# Shaping a nanobody against a Lar family protein

Our target is a Lar family restriction alleviation protein from Actinoplanes, or possibly one domain of it.

Target sequence: MGSKRGMFLSALARSIEGGAAPCPMCGKGNLRLRYVADPMSRVGYLDAWCDNCFKGVHVSRASVPDGMRFTPFGDCGEGDVPNCTTVN

Starting binder, a 125-residue nanobody: DVQLVESGGGLVNPGGSLRLSCAASGRTSSIKEMGWFRQAPGKEREFVVAIPSNGNPYDAVSLEGRFTISRDNAKNTVYLQINSLRPEDTAVYYCASARVILFDAVGEPGIYSYWGQGTLVTVSS

This is the structural model for those sequences.
Amino acid sequence: MGSKRGMFLSALARSIEGGAAPCPMCGKGNLRLRYVADPMSRVGYLDAWCDNCFKGVHVSRASVPDGMRFTPFGDCGEGDVPNCTTVN
Amino acid sequence: DVQLVESGGGLVNPGGSLRLSCAASGRTSSIKEMGWFRQAPGKEREFVVAIPSNGNPYDAVSLEGRFTISRDNAKNTVYLQINSLRPEDTAVYYCASARVILFDAVGEPGIYSYWGQGTLVTVSS
Repeated sequence: MGSKRGMFLSALARSIEGGAAPCPMCGKGNLRLRYVADPMSRVGYLDAWCDNCFKGVHVSRASVPDGMRFTPFGDCGEGDVPNCTTVN
Repeated sequence: DVQLVESGGGLVNPGGSLRLSCAASGRTSSIKEMGWFRQAPGKEREFVVAIPSNGNPYDAVSLEGRFTISRDNAKNTVYLQINSLRPEDTAVYYCASARVILFDAVGEPGIYSYWGQGTLVTVSS
């Protein structure tokens, strides 16, 4: 059995592939994603959360996929994600 | 879509070396990371090593650096070099690819979208 973090990361990967990914915790919400990254390298961090139960994961270092929107460093405060319970 | 085909498995003596290959075909421009997992009989699938398209390889610390990944971008192929083989390395080795690069989540099986059918490595007693 995978960890709650692992289930969330699997759902995150499916969401990025173009599918809607229901929250693995509550089954009701959809995953929302926010990359915050350096525009030159496209490396930064990623937050993903359920828009119903607000459980989520934080990935401290990630590369922004081609074509994916992201917030450049400096355009927002750290933690621009809703109050969420990070799963582990 | 992406297809992954492993090759190079077989029977080897302890202390020997083996090189596995994984050729990718299909929508290979979507591949952002490739890696290797293994599964021994009766055990869970275990991360071995991965290489992101824009960074250095990552390997499992418990494997003591005996496993090295390399890639040939012209062939859309990654290789797994296995050195100092031990009987406990006996497993089916799987190639996997992901469309994301999550540097602090490398090795989480769920982020890998495509998997090969596996190639068997047997290290004799």

The target's site combines a helical face, from Arg5 to Glu17, with the strand residue Val59 and the loop that follows. Numbering is sequential along each chain, without an antibody scheme. All structures and binding effects here are computed, and none is measured.

We compare each variant with the template, the best design so far. Substituted residues are always the binder's, and their partners the target's.

## 1. Positions 99, 103 and 104

We begin in CDR3, with isoleucine in place of Arg99, histidine in place of Phe103 and tyrosine in place of Asp104. Arg99 rests against Glu17, Phe103 against Val43, Arg61 and Ala62, and Asp104 against Val59 and Ser60.

Predicted binding is greatly reduced. No reliable complex emerges, so we cannot assign blame, and the starting design remains the template.

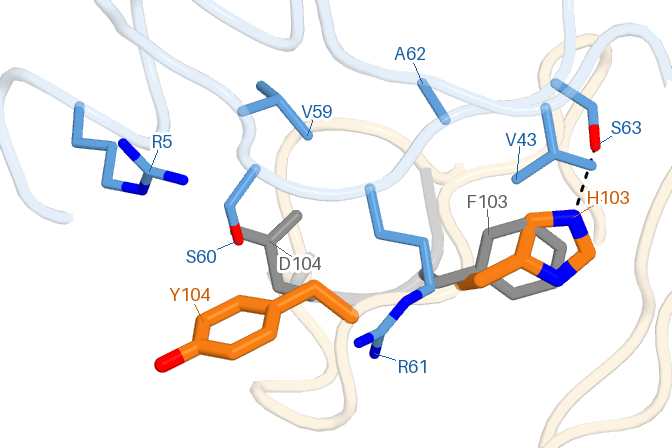
Asp104Tyr and Phe103His near the target's Val43 and Val59 to Ser63, with old side chains gray, new ones orange and target residues blue. In every panel, a dashed line is a polar contact in that particular model; the text goes by what most predictions agree on, which may be fewer bonds.

## 2. Positions 32 and 104

Next come arginine in place of Lys32, which forms a salt bridge with Asp66, and glutamate in place of Asp104, which hydrogen-bonds to Ser60's backbone.

The pair is predicted to be neutral, and is not adopted. Arg32 preserves the bridge, while the longer Glu104 adds one to Arg5. An extra salt bridge need not bring a net gain.

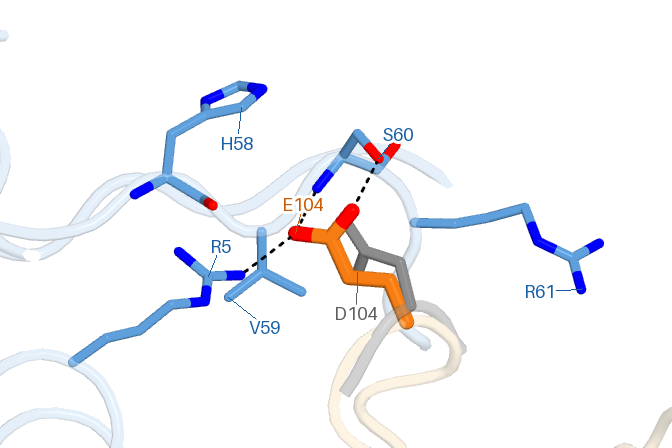
Asp104Glu with the target's Arg5, Val59, Ser60 and Arg61.

## 3. Positions 102 and 104

Here we have isoleucine in place of Leu102 and serine in place of Asp104. Both original residues touch Val59.

This is expected to hurt, so the template stays. The binder's placement is uncertain; branching near the backbone at 102 or shorter reach at 104 might be responsible.

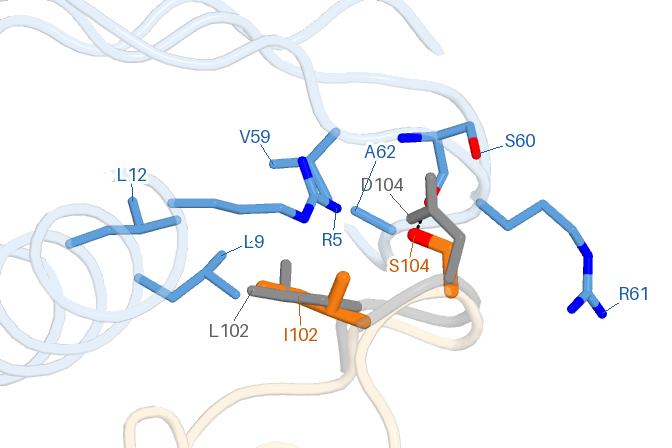
Leu102Ile and Asp104Ser near the target's Leu9, Leu12, Val59 and Ser60.

## 4. Positions 102 and 104

At the same positions beside Val59, take phenylalanine in place of Leu102 and asparagine in place of Asp104.

Predicted binding is improved, and this becomes the template. Phe102 reaches Leu9, Leu12, Ile16, Leu46 and Val59, apparently filling a hydrophobic pocket between helix and strands. Asn104 hydrogen-bonds to Ser60 and Arg61's backbone, and the binder's Val100 gains contact with Ala13. The ring is an attractive explanation, although it is not tested alone.

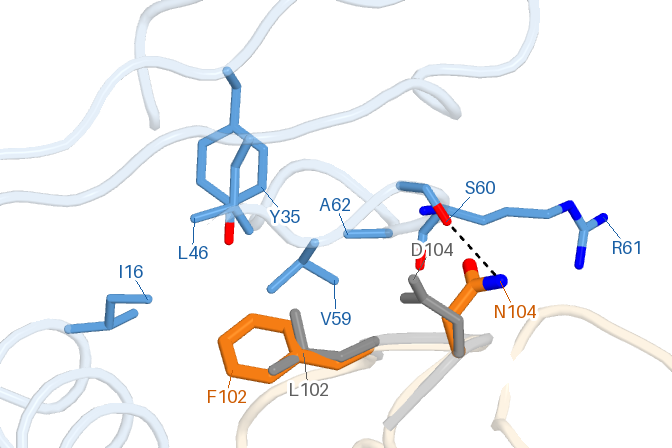
Leu102Phe and Asp104Asn with the target's Ile16, Leu46 and Val59 to Ala62.

## 5. Positions 56, 105 and 113

Now consider arginine in place of Asn56, glutamate in place of Ala105 and arginine in place of Ser113. Asn56 has no lasting partner, Ala105 grazes Leu9, and Ser113 hydrogen-bonds to Arg14 and Glu17.

The combination is predicted to be beneficial, and we carry it all forward. Glu105 lies along Leu9 and pairs with Arg5, Arg113 pairs with Glu17, and Arg56 finds no regular partner. Complementary charges along the helix plausibly help, though we cannot divide the credit.

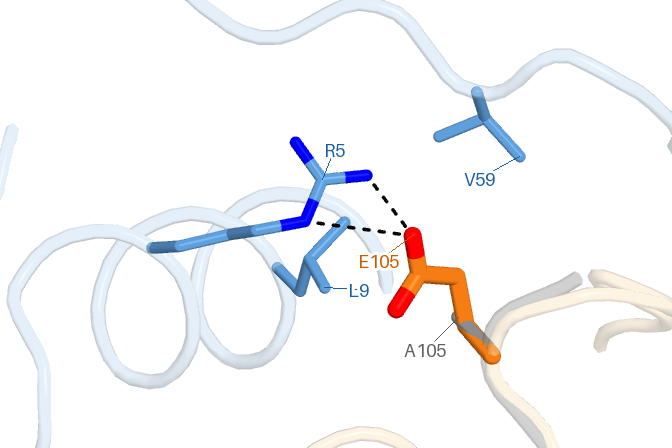
Ala105Glu with the target's Arg5, Leu9 and Val59.

## 6. Positions 100, 103 and 113

This variant has leucine in place of Val100, tyrosine in place of Phe103 and proline in place of Arg113. Val100 touches Ala13 and Ile16, Phe103 covers Val43 and Arg61 to Ser63, and Arg113 bridges to Glu17.

It is predicted to be severely damaging, and we discard it. Leu100 and Tyr103 keep most contacts, but proline cannot form the salt bridge. The binder's Phe102 also loses Leu9 and Leu12, suggesting poorer seating in the pocket.

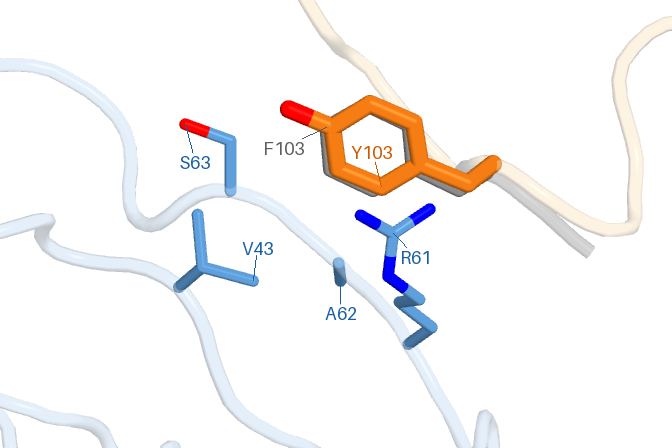
Phe103Tyr with the target's Val43, Arg61, Ala62 and Ser63.

## 7. Positions 104, 106 and 107

We try aspartate in place of Asn104, proline in place of Val106 and proline in place of Gly107. Only Asn104 consistently engages the target, at Ser60 and Arg61.

Predicted binding is essentially unchanged, as is our template. Asp104 trades hydrogen bonds for a salt bridge with Arg61, and gains and losses elsewhere seem to balance. The prolines may be accommodated because they stay off the interface.

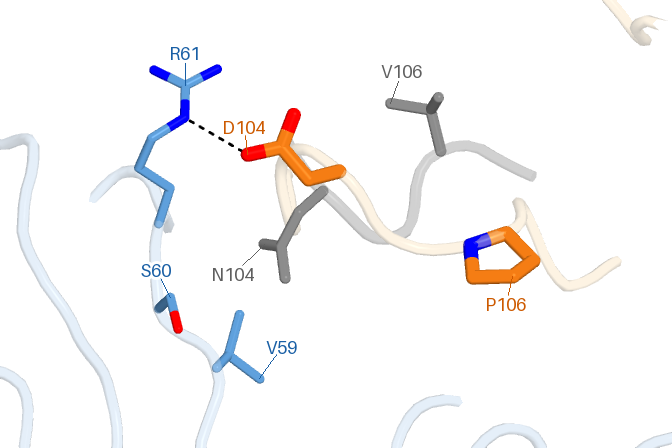
Asn104Asp and Val106Pro near the target's Val59, Ser60 and Arg61.

## 8. Positions 99, 103 and 111

Take glutamate in place of Arg99, histidine in place of Phe103 and tyrosine in place of Ile111. These positions respectively meet Glu17, cover the patch around Val43, and brush Leu9 and Ala13.

The set is predicted to be deleterious and is dropped. Glu99 brings negative charge beside Glu17, His103 hydrogen-bonds to Ser63 but loses Val43, and Tyr111 has no stable partner. Repulsion and reduced hydrophobic contact probably both contribute.

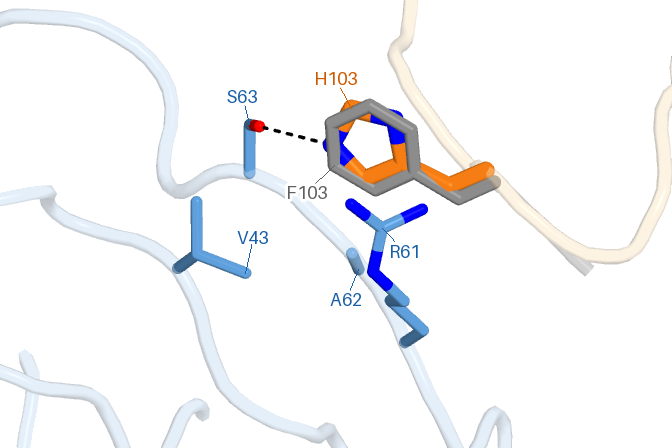
Phe103His with the target's Val43 and Arg61 to Ser63.

## 9. Positions 103, 107 and 113

Next are alanine in place of Phe103, tyrosine in place of Gly107 and glutamine in place of Arg113. Phe103 lies over Val43 and the neighboring loop, Gly107 has no regular contact, and Arg113 pairs with Glu17.

We expect this to hurt badly, and keep the template. No dependable binding arrangement appears. Alanine would leave the Val43 patch uncovered, which is one possible cause.

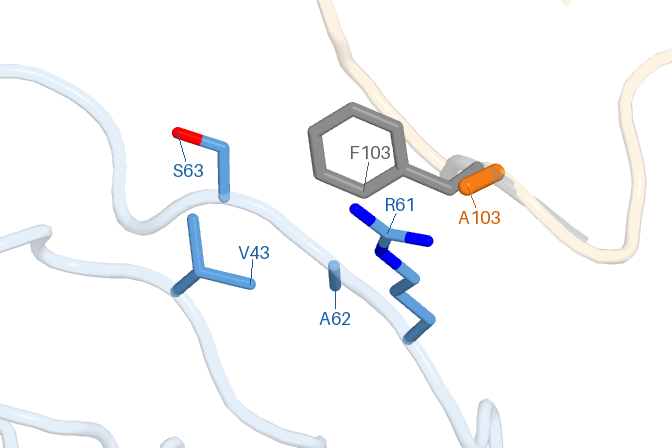
Phe103Ala beside the target's Val43, Arg61, Ala62 and Ser63.

## 10. Positions 54, 103 and 113

Here are alanine in place of Asn54, glycine in place of Phe103 and asparagine in place of Arg113. Asn54, in CDR2, hydrogen-bonds to Ser63; the others meet the Val43 patch and Glu17.

Predicted binding is sharply reduced, and the variant is set aside. The complex is unresolved. Glycine retains the backbone groups that bond to Arg61, but without a ring they may be poorly held in position.

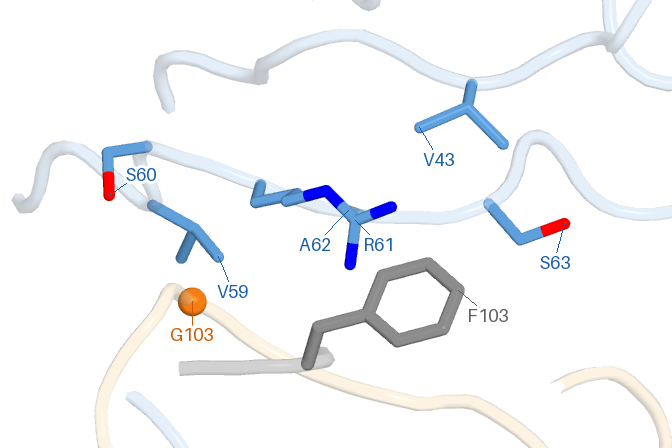
Phe103Gly, laid onto the template's pose, near the target's Val43 and Val59 to Ser63.

## 11. Positions 54, 102 and 111

Now we have serine in place of Asn54, methionine in place of Phe102 and tyrosine in place of Ile111. Asn54 bonds to Ser63, Phe102 occupies the pocket, and Ile111 skims Leu9 and Ala13.

These are predicted to be strongly deleterious, so none is kept. Ser54 loses its partner, Tyr111 remains peripheral, and Met102 touches only Leu12 and Val59. A flexible hydrophobic chain seems a poor replacement for the broad ring.

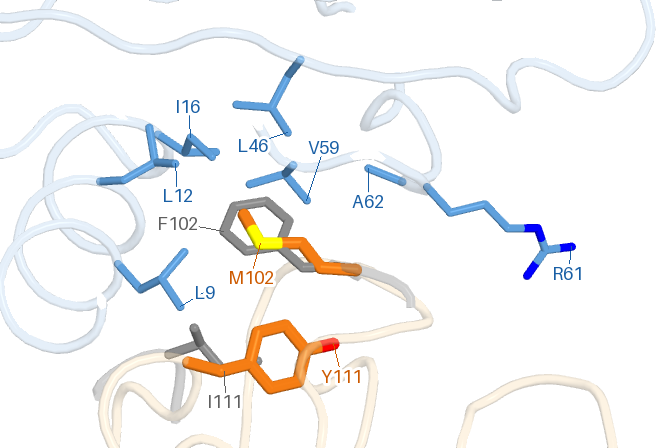
Phe102Met and Ile111Tyr with the target's Leu9, Leu12, Ile16, Leu46 and Val59.

## 12. Positions 100 and 105

Consider aspartate in place of Val100, which touches Ala13 and Ile16, and histidine in place of Glu105, which pairs with Arg5.

The pair is predicted to be very damaging, and the template stands. With no trustworthy structure, we can only suspect the cost of putting charge against a nonpolar surface and removing Arg5's acidic partner.

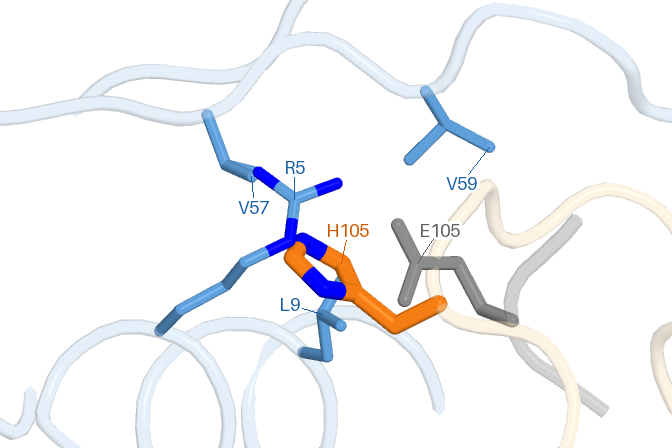
Glu105His, laid onto the template's pose, near the target's Arg5, Leu9 and Val59.

## 13. Positions 32, 104 and 113

This time we take arginine in place of Lys32, proline in place of Asn104 and tyrosine in place of Arg113. Their present partners are Asp66, Ser60 and Arg61, and Glu17, respectively.

Predicted binding is much reduced, with no credible docking, and we move on. Since Arg32 appeared harmless earlier, suspicion falls on the other two. Proline lacks hydrogen-bond donors and could distort the backbone beside Phe103.

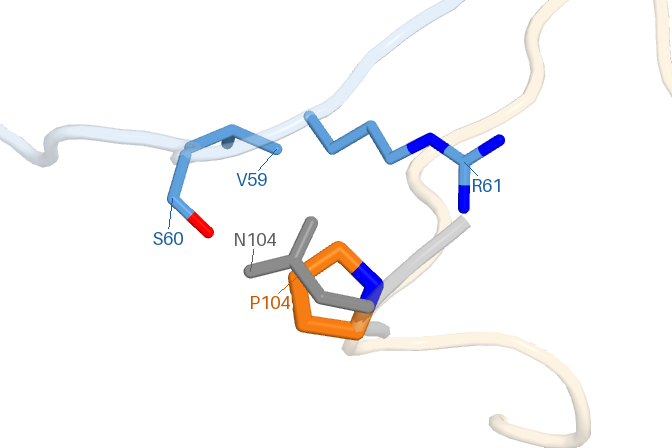
Asn104Pro beside the target's Val59, Ser60 and Arg61.

## 14. Positions 54 and 110

We pair serine in place of Asn54, which bonds to Ser63, with glutamate in place of Gly110, whose backbone bonds to Ser10.

This is expected to hurt considerably and is not retained. The binder has no convincing position. Serine may be too short to reach Ser63, and a side chain at 110 may crowd the helix.

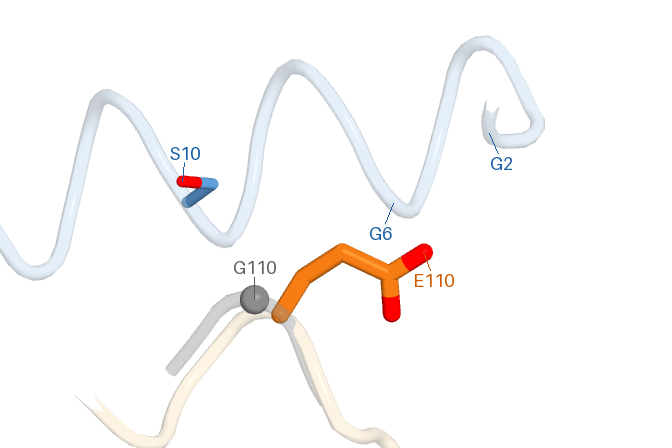
Gly110Glu near the target's Gly2, Gly6 and Ser10.

## 15. Positions 101 and 105

Next come leucine in place of Ile101, which makes a backbone hydrogen bond with Ser63, and asparagine in place of Glu105, the partner of Arg5.

The changes are predicted to be highly deleterious, leaving the template intact. Leu101 keeps its contacts, while Asn105 offers Arg5 only a hydrogen bond. The binder's Asn54 loses Ser63, and its Phe102 loses Ile16. The missing charge may matter, but leucine could also shift the loop.

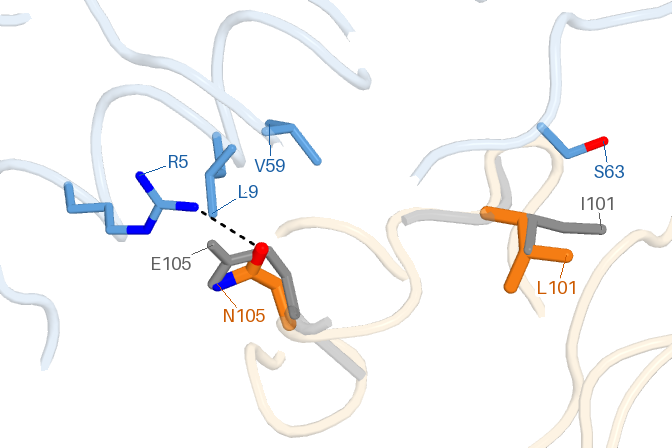
Glu105Asn and Ile101Leu with the target's Arg5, Leu9, Val59 and Ser63.

## 16. Positions 102, 108 and 110

Take tyrosine in place of Phe102, tyrosine in place of Glu108 and phenylalanine in place of Gly110. Phe102 fills the pocket, Glu108 lies against Gly6 and Leu9, and Gly110 bonds to Ser10.

Predicted binding is drastically reduced, and we pass over this variant. Its geometry is uncertain, but burying a hydroxyl in the pocket or pressing rings against the helix could each be costly.

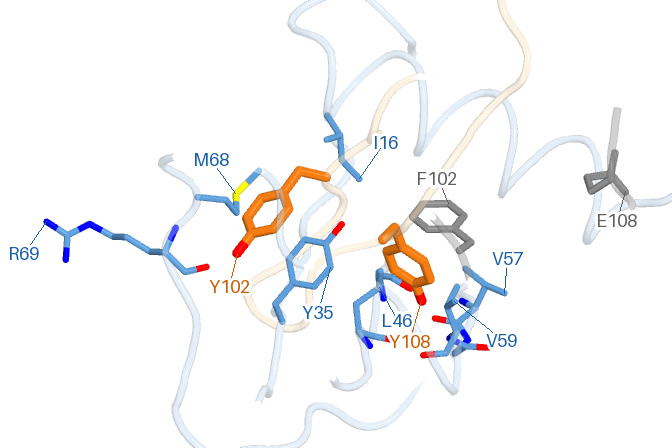
Phe102Tyr and Glu108Tyr, laid onto the template's pose, with the target's Ile16, Tyr35, Leu46 and Val59.

## 17. Positions 27, 58 and 113

Here we have asparagine in place of Arg27, leucine in place of Tyr58 and serine in place of Arg113. Arg27 has no consistent contact, Tyr58 just reaches Arg61, and Arg113 bridges to Glu17.

The combination is predicted to be advantageous and becomes the template. Asn27 and Leu58 make no lasting target contacts. Ser113 again hydrogen-bonds to Arg14 and Glu17, and the binder's backbone at 110 and 111 gains bonds to Arg14. Serine may let the loop settle closer. Improvements have now accompanied both directions of this exchange, so the partner substitutions may matter too.

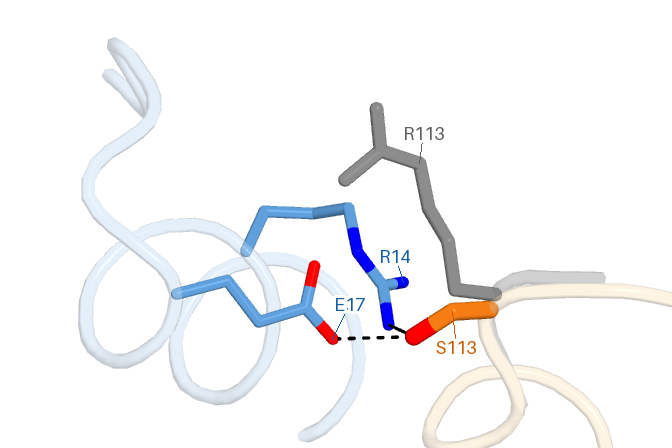
Arg113Ser with the target's Arg14 and Glu17.

## 18. Positions 33, 101 and 104

Now try alanine in place of Glu33, valine in place of Ile101 and aspartate in place of Asn104. Glu33 has no regular partner, Ile101 meets Ser63, and Asn104 bonds to Ser60 and Arg61.

They are predicted to be tolerated without gain, so the template holds. Val101 preserves the backbone bond, while Asp104 simply rests against Arg61. Asn104's particular hydrogen bonds therefore seem dispensable.

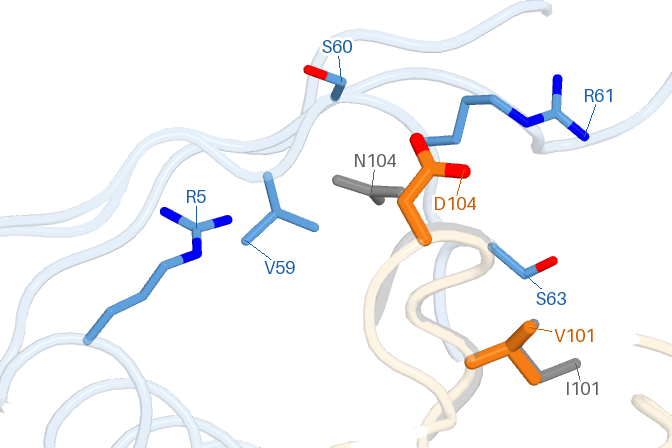
Asn104Asp and Ile101Val near the target's Ser60, Arg61 and Ser63.

## 19. Positions 100, 112 and 113

Consider phenylalanine in place of Val100, arginine in place of Tyr112 and tyrosine in place of Ser113. Val100 touches Ala13 and Ile16, Tyr112 grazes Arg14, and Ser113 bonds to Arg14 and Glu17.

We expect this to hurt greatly, and retain the template. No reliable complex forms in the model. The rings may crowd the helix, and Arg112 could repel Arg14.

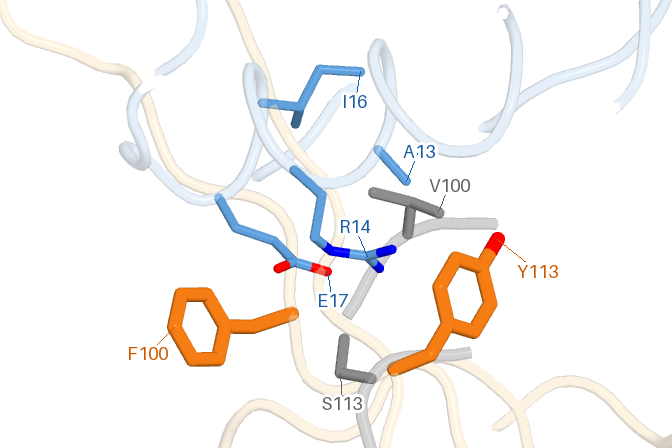
Ser113Tyr and Val100Phe, laid onto the template's pose, with the target's Ala13, Arg14, Ile16 and Glu17.

## What this target wants

The best design is variant 17, with a confidently modelled interface and predicted binding far better than at the start. It carries the new residues Asn27, Arg56, Leu58, Phe102, Asn104 and Glu105.

Final sequence: DVQLVESGGGLVNPGGSLRLSCAASGNTSSIKEMGWFRQAPGKEREFVVAIPSNGRPLDAVSLEGRFTISRDNAKNTVYLQINSLRPEDTAVYYCASARVIFFNEVGEPGIYSYWGQGTLVTVSS

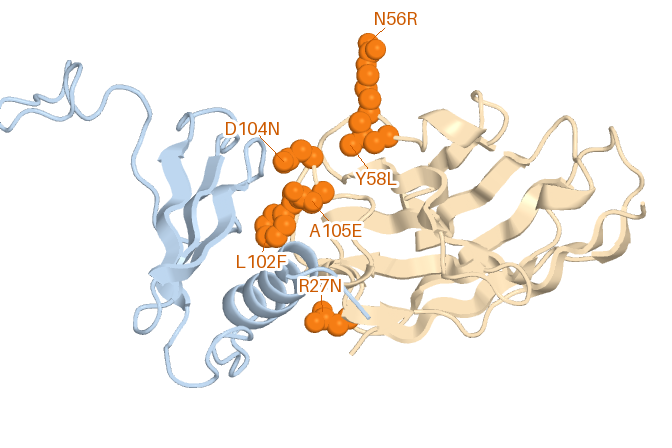
The final complex, with the target pale blue, the binder pale orange and side chains that differ from the start as orange spheres.

The predictions favor a hydrophobic center in CDR3: Phe102 in the pocket formed by the target's Leu9, Leu12, Ile16, Leu46 and Val59, Phe103 over Val43, and a compact valine at 100 against Ala13 and Ile16. The binder's backbone at 101 and 103 pairs with Ser63 and Arg61, with isoleucine or valine suiting 101.

Around that center, they favor glutamate at 105 for Arg5, a positive residue at 32 for Asp66, asparagine at 54 for Ser63, and asparagine or aspartate at 104. Gly110 and Ser113 suit the helix at Ser10, Arg14 and Glu17.

Because substitutions come in groups, the cautions are inferences. The predictions disfavor shrinking either phenylalanine or making it more polar, placing acids at 99 or 100, removing the charge at 105, putting proline at 104 or 113, and crowding the helix with bulky side chains.